Minibinder variants against a Streptomyces nuclear transport factor 2 family protein

The binder covers a surface made of one face of a helix, the proline-containing loop after it, neighbouring strands and two further loop segments. This patch mixes hydrophobic and charged side chains, and belongs to a nuclear transport factor 2 family protein from Streptomyces. All structures and binding changes described here are computed predictions, not observations.

Target sequence: MSHDYQAIVEKFIDVANEADDTRRRALIDALFTEDAEYCDPDAQLVGRDAIDAYLGRLSKNFPPGLSFGLTAKVNGHHDQARFSWQFGRPGAAVAGGTDVIIIEGQRVKRLHAFFN

Starting binder, 92 residues: PDTLYDYILELVREAIRRGVNKEKFLEEVSRIVREGREAGKDVFDIADVVFDYSAEVLFKAVGVDVDDLDEDLKRVLWIFSLLLVNKAKRAQ

The two are predicted to dock like this:
């Protein structure tokens, strides 16, 4: 089974950039499975509540004009995808990384992030 | 500078020109991160400590009181501090 890997990953980028609690939670409910696992070097989280709280603590500290963005076309097959991102302004990144997602029922079941 | 982040980096470079020892600064950041991780602090709490340390050492050296910065610059300094935490963790 294939998915629209680009669309799913773009929705995650929208989640990561959303500082508004109400909008971010709605995006998370639509994108993640109820028991989704999120793992980066700083946290290992289970469930929408934990993911929402963590990403909100980060995005609420973004200064104007700094955000996450994709650096290349998403690469996916079967129920998984890999994508690379930058944080900063377009063309002036201050951080970057690569994530892998596992997809279940067109939602993100697992996300694993590696920072550059 | 083209961005607020570039402005923060220029203040850091100026602090070093005014005599802040870069090696000692980075070594103390590494110690803060190690101690925070051993104490079970989350990354955001560790970044808060690095933020305060950076204000005390770097920004005071250039005559900048962090409490007088506008909120956008404080957010950039906090992002800078979080990035320092992440780099220090990778070195450990």

In the starting design, binder helix 3 meets the target helix at Y54, R57 and L58. Binder helix 4 runs from target N61, P63 and P64, across F87 and V94, to P41, F115 and N116. The binder's N-terminal end lies by target R89 and V94. Each round makes replacements in the parent, meaning the best design so far, and is judged against it.

1. D42T+I79M is likely to be very detrimental to binding, relative to the parent. Binder D42, in the loop before helix 3, forms a salt bridge with target R57. Threonine makes no lasting contact, and the bridge from binder D45 to the same arginine also disappears. In helix 4, M79 keeps target F87 and adds F62 and P63. Lost charge pairing is a plausible cause, but this round cannot separate the replacements.

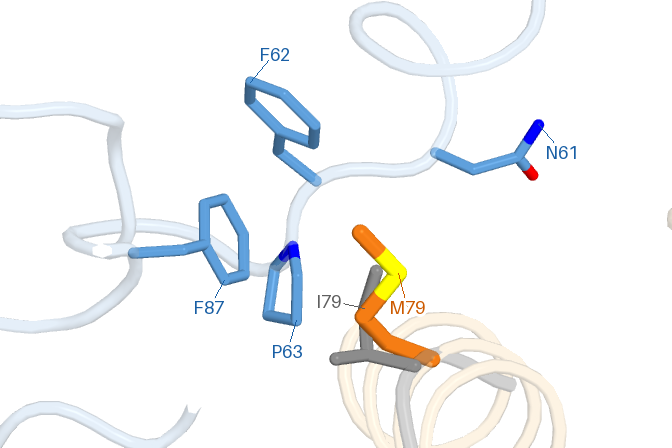
I79M beside target N61, F62, P63 and F87, with the old side chain gray, the new one orange and target residues blue. These views use one predicted model apiece and draw its polar contacts as dashes; some don't hold up in repeat predictions, and the text doesn't count them.

2. By the model's reckoning, the K89N+R90N variant is about as good a binder as the parent. At the end of helix 4, N89 stays against target P41 and trades a salt bridge with target D42 for a hydrogen bond. N90 bonds to the backbone of target F115 instead of N116, and binder N86 gains a hydrogen bond to target D42. These polar contacts may offset the losses, which include the binder's D45 bridge.

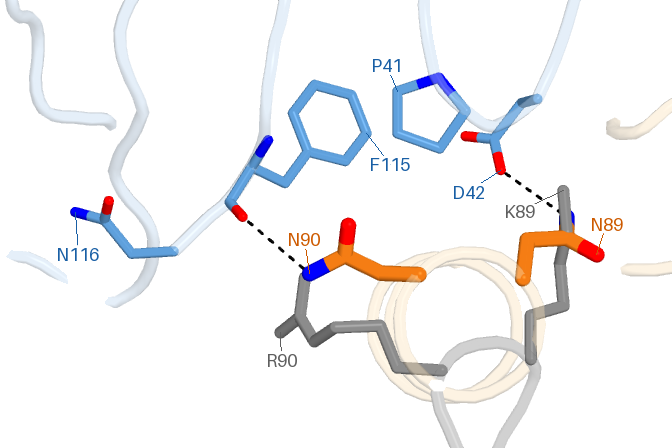
K89N+R90N with target P41, D42, F115 and N116.

3. F44D+R75K, binder against the target: a large predicted regression from the parent. F44, in helix 3, rests against target Y54, R57 and L58, whereas aspartate holds none of them. The binder adopts a different pose, with position 75 leaving target N61 and P63 for D20, T22 and R23. Losing the aromatic ring may remove an anchor for the original pose.

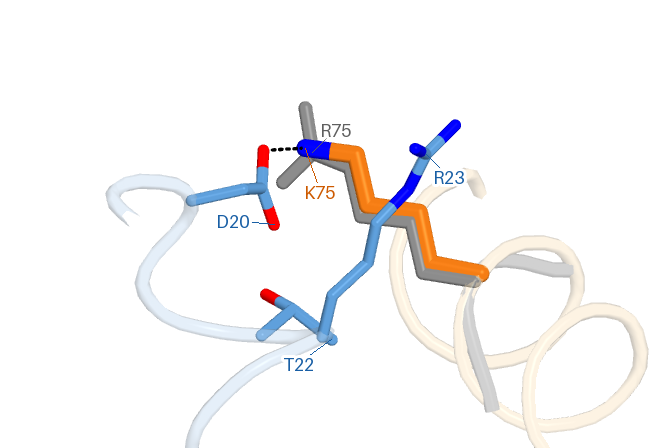
R75K with target D20, T22 and R23, the old binder laid onto the new pose.

4. L82P+L83M is expected to harm binding severely. In the parent's helix 4, L82 only grazes target L58 and L83 lies against target V94. The variant cannot be placed reliably on the target. Proline lacks the backbone hydrogen that a helix needs, so distortion of helix 4 is a reasonable inference, though M83 may contribute.

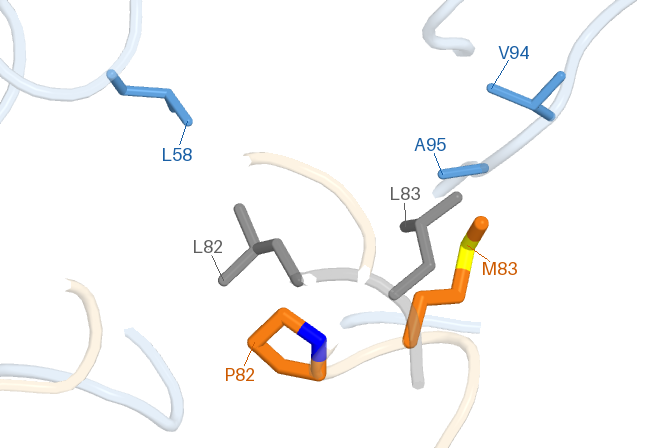
L82P+L83M laid onto the earlier design's pose, with target L58, V94 and A95.

5. The model rates the R75K variant about level with the parent. Lysine lies along target N61 and P63 just as arginine does, and both offer a long aliphatic stem with a positive tip. Since this replacement is tolerated alone, F44D becomes the likelier cause of the decline in round 3.

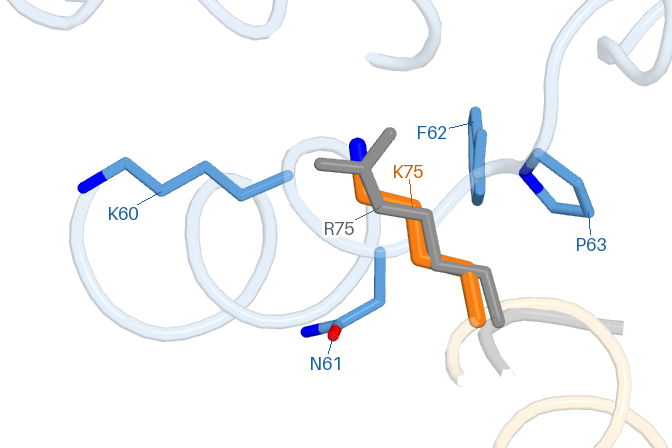
R75K with target K60, N61, F62 and P63.

6. T3W+R75K: a predicted improvement on the parent. Binder T3 touches target R89, but tryptophan finds no stable partner, and K75 keeps target N61 and P63. Nearby, binder L4 gains target P64, while binder Y5 leaves V94 for P63 and a hydrogen bond to the P64 backbone. Given round 5, T3W probably helps indirectly by shifting the start of helix 1. Both replacements are carried forward.

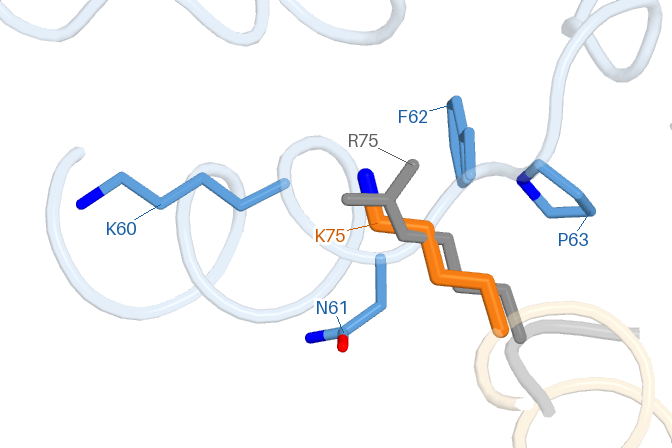
R75K beside target K60, N61, F62 and P63.

7. P1A+F44D is likely to be far worse for binding than the parent. Binder P1 only brushes target P64, while F44 covers target Y54, R57 and L58, and the variant has no dependable pose. As in round 3, the probable fault is a small charged group where a hydrophobic ring sat, although F44D again has a companion.

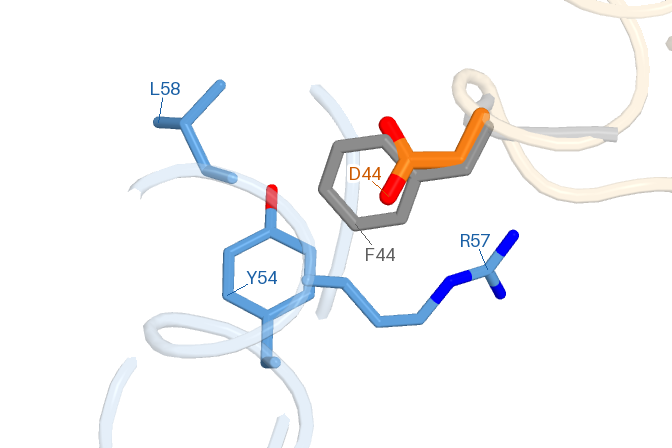
F44D laid onto the earlier design's pose, with target Y54, R57 and L58.

8. By the model's reckoning, the K75S variant is a much weaker binder than the parent. Serine hardly reaches target N61 and P63, against which lysine lies. Binder Y5 also gives up target P63, P64 and R89 and returns to V94. With arginine and lysine both accepted, this helix 4 position appears to need length, and perhaps positive charge.

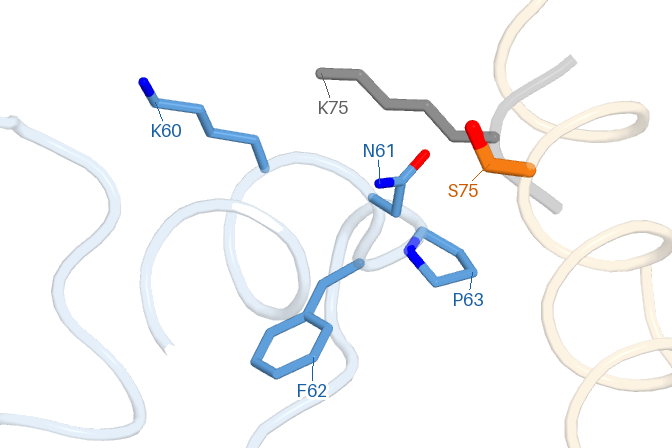
K75S with target K60, N61, F62 and P63.

9. V76A, binder against the target: a computed improvement on the parent. Alanine keeps valine's contact with target P63. Binder K75 gains target F62, binder Y5 moves from P63 and P64 to V94, and binder D6 takes over from D2 in bridging to target R89. The smaller side chain may let helix 4 settle against the target loop, and alanine also favors a helix more than valine does. V76A is carried forward.

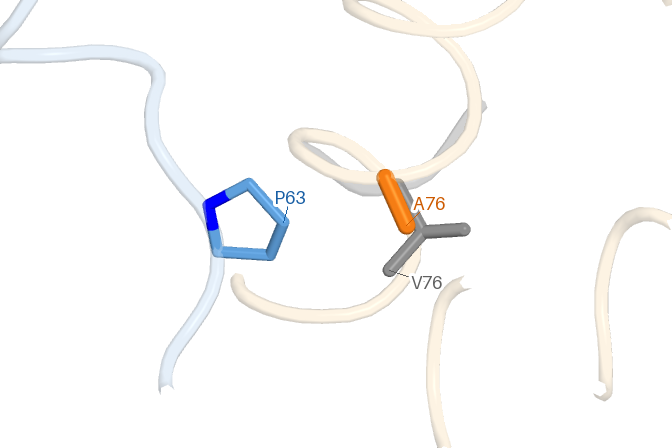
V76A with target P63.

10. I79M is expected to be strongly detrimental to binding. Isoleucine sits against target N61, F62 and F87, and methionine keeps these and adds P63. Elsewhere, binder D45 loses target R57, binder K75 loses F62 and binder D2 loses R89. A compact, branched side chain may seat helix 4 better than a long, flexible one, even though the longer one touches more of the target.

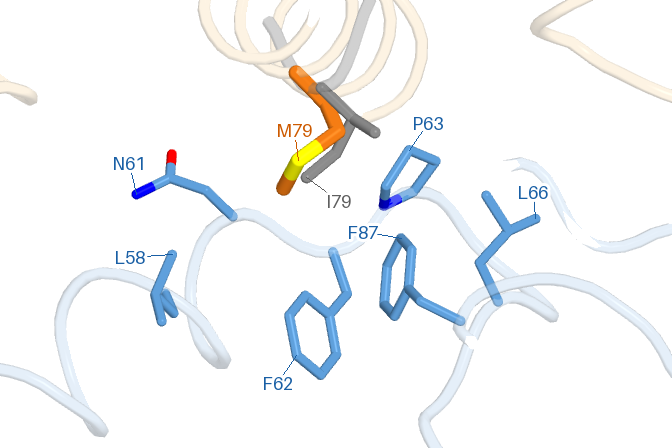
I79M with target L58, N61, F62, P63, L66 and F87.

11. In the model, the D2E+A76G variant binds about as well as the parent. E2 lets go of target R89, which binder W3 picks up. G76 makes only faint contact with target P63, which binder I79 now reaches. Neighbours seem to compensate for both losses, and the parent is retained.

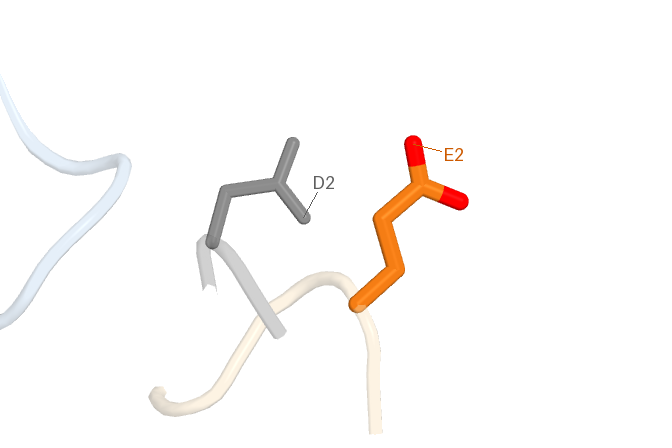
D2E, the old binder laid onto the new pose, with no target residue near enough to draw.

12. P1I: no appreciable predicted change from the parent. Isoleucine rests on target P64, which proline only skims, and binder K75 gains a hydrogen bond to the backbone of target K60. The added contacts bring no evident benefit, perhaps because the chain end is mobile, and P1I is not kept.

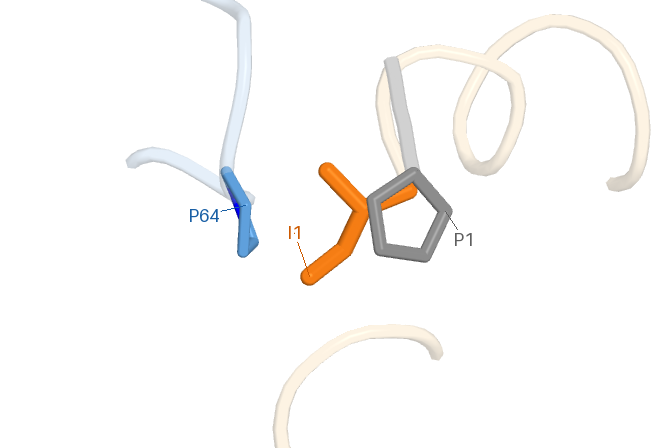
P1I with target P64.

13. D2L+A76L is likely to weaken binding greatly relative to the parent. L2 loses target R89, while L76 still meets target P63. Binder L4, Y5 and D6 lose target P64, L66 and R89 respectively. Extra bulk at position 76 may push helix 1 away from the target, which would fit the preference for alanine over valine, but D2L could share the blame.

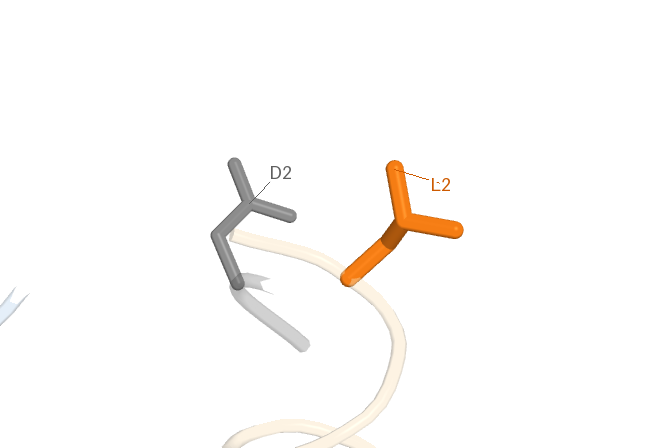
D2L, the old binder laid onto the new pose, with no target residue in drawing range.

14. By the model's reckoning, the D42Y variant is a far weaker binder than the parent. This binder loop residue exchanges its salt bridge with target R57 for contact with target Y54. The arginine also loses binder D45 and pairs with binder D48 instead. The new aromatic contact apparently cannot make up for the original arrangement of acids.

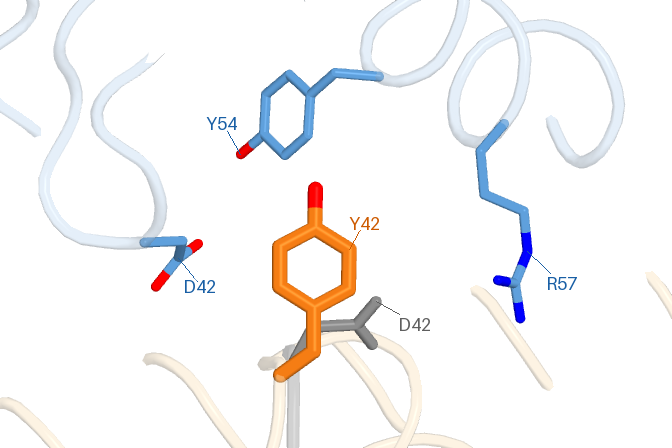
Binder D42Y with target D42, Y54 and R57.

15. D42W+V43G, binder against the target: a steep predicted regression. W42 gives up the bridge to target R57 and only brushes target D42, while G43 replaces valine's packing on that aspartate with a hydrogen bond between backbones. Binder D48 again pairs with the arginine, and helix 4 loses contacts with target F62, P63 and F87. Removal of the binder's D42 could suffice, judging by round 14, though glycine may also loosen helix 3.

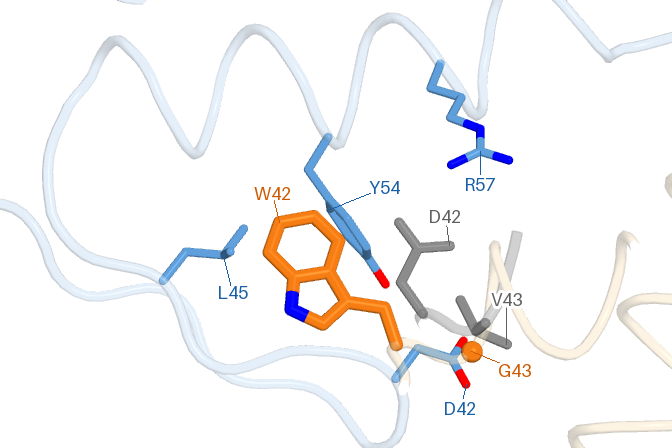
Binder D42W+V43G with target D42, L45, Y54 and R57.

16. Y5Q+F44G is expected to be highly detrimental to binding. It removes the ring that helix 1 lays on target L66 and V94 and the ring that helix 3 lays on target Y54, R57 and L58. No reliable pose remains. Lost hydrophobic burial is the likely reason, with each replacement's share unknown.

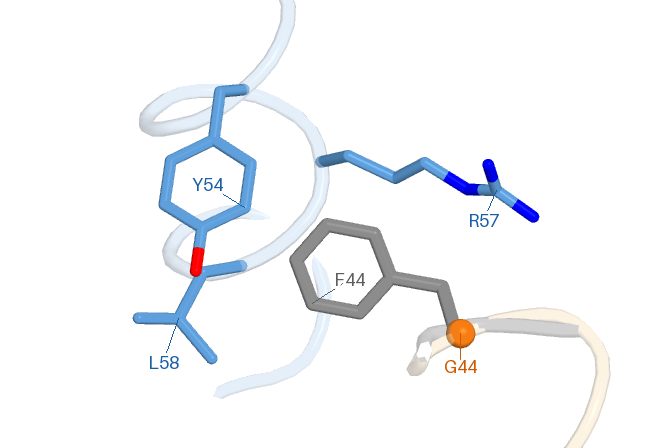
F44G laid onto the earlier design's pose, with target Y54, R57 and L58.

17. The model rates the W3T+L4P variant a stronger binder than the parent. The restored T3 lightly touches target P64, G65 and R89, and P4 keeps leucine's contact with P64. Binder D2 now forms a salt bridge with target R89, and binder K75 bonds to the backbone of target K60. Proline is well tolerated at the start of a helix and may steady this segment, though its effect is not isolated. Both replacements are carried forward.

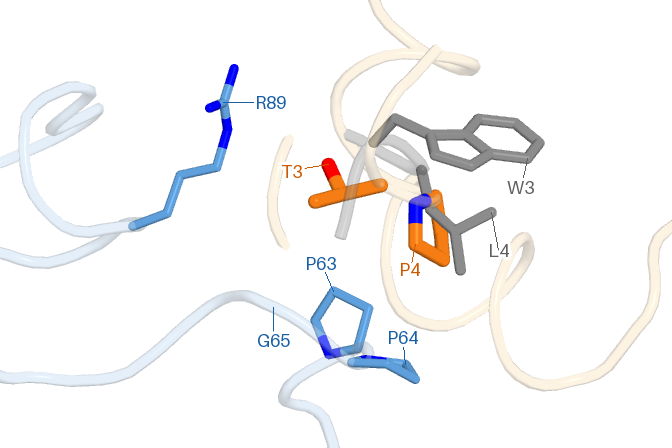
W3T+L4P with target P63, P64, G65 and R89.

18. Y5I+R90F: a predicted regression from the parent. I5 keeps target L66 but loses V94. F90 lies against target P41 and F115, giving up arginine's hydrogen bond to the N116 backbone. Binder D2 also loses its bridge to target R89. Either the shorter reach at position 5 or the lost polar contacts could account for the decline.

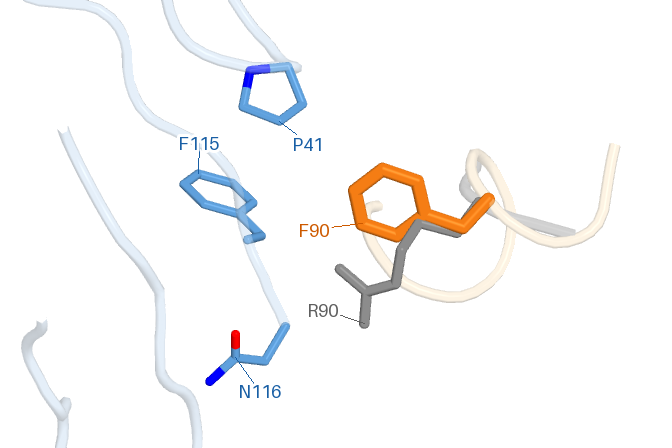
R90F with target P41, F115 and N116.

19. K75L+K89L is likely to be very damaging to binding. In the parent, K75 bonds to the backbone of target K60, while K89 bonds to that of target P41 and pairs with target D42. Leucine side chains can do none of this, and the variant's placement is uncertain. Removing polar contacts at two distant points on helix 4 may leave it poorly located.

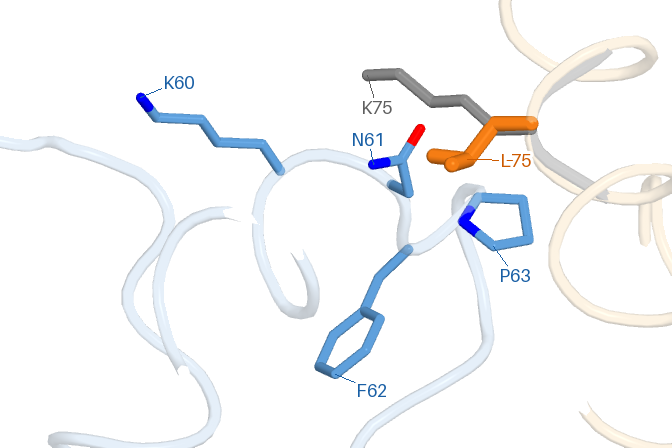
K75L laid onto the earlier design's pose, with target K60, N61, F62 and P63.

The best design overall comes from round 17 and differs from the start by L4P+R75K+V76A. It is predicted to bind far better than the start, and its interface is modelled with confidence.

Final binder: PDTPYDYILELVREAIRRGVNKEKFLEEVSRIVREGREAGKDVFDIADVVFDYSAEVLFKAVGVDVDDLDEDLKKALWIFSLLLVNKAKRAQ

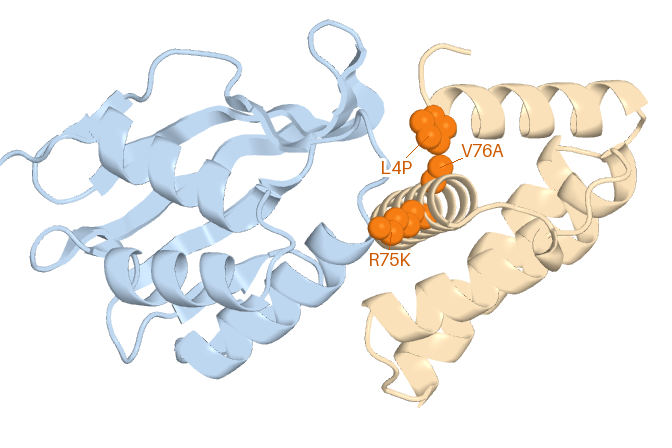
The whole final complex, with the target pale blue, the binder pale orange and side chains that differ from the start as orange spheres.

The predictions favor a hydrophobic centre bordered by matched charges. Against the target helix, they favor an aromatic ring at binder position 44, flanked by acids at 42 and 45 that pair with target R57. Along binder helix 4, they favor lysine or arginine at 75, a small residue such as alanine at 76 against target P63, and isoleucine over methionine at 79 against target F62 and F87. Binder positions 89 and 90 accept either the original basic residues or a pair of asparagines, which suggests that hydrogen bonding matters more there than charge. At the N-terminal end, the best design sets P4 on target P64, Y5 on target L66 and V94, and D2 and D6 around target R89.

On the binder, the predictions argue against removing the acid at 42, shortening 75 to serine and placing methionine at 79. On the less direct evidence of paired replacements, they also disfavor losing the rings at 44 and 5, adding bulk at 76, putting proline inside helix 4, and exchanging the lysines at 75 and 89 for leucine.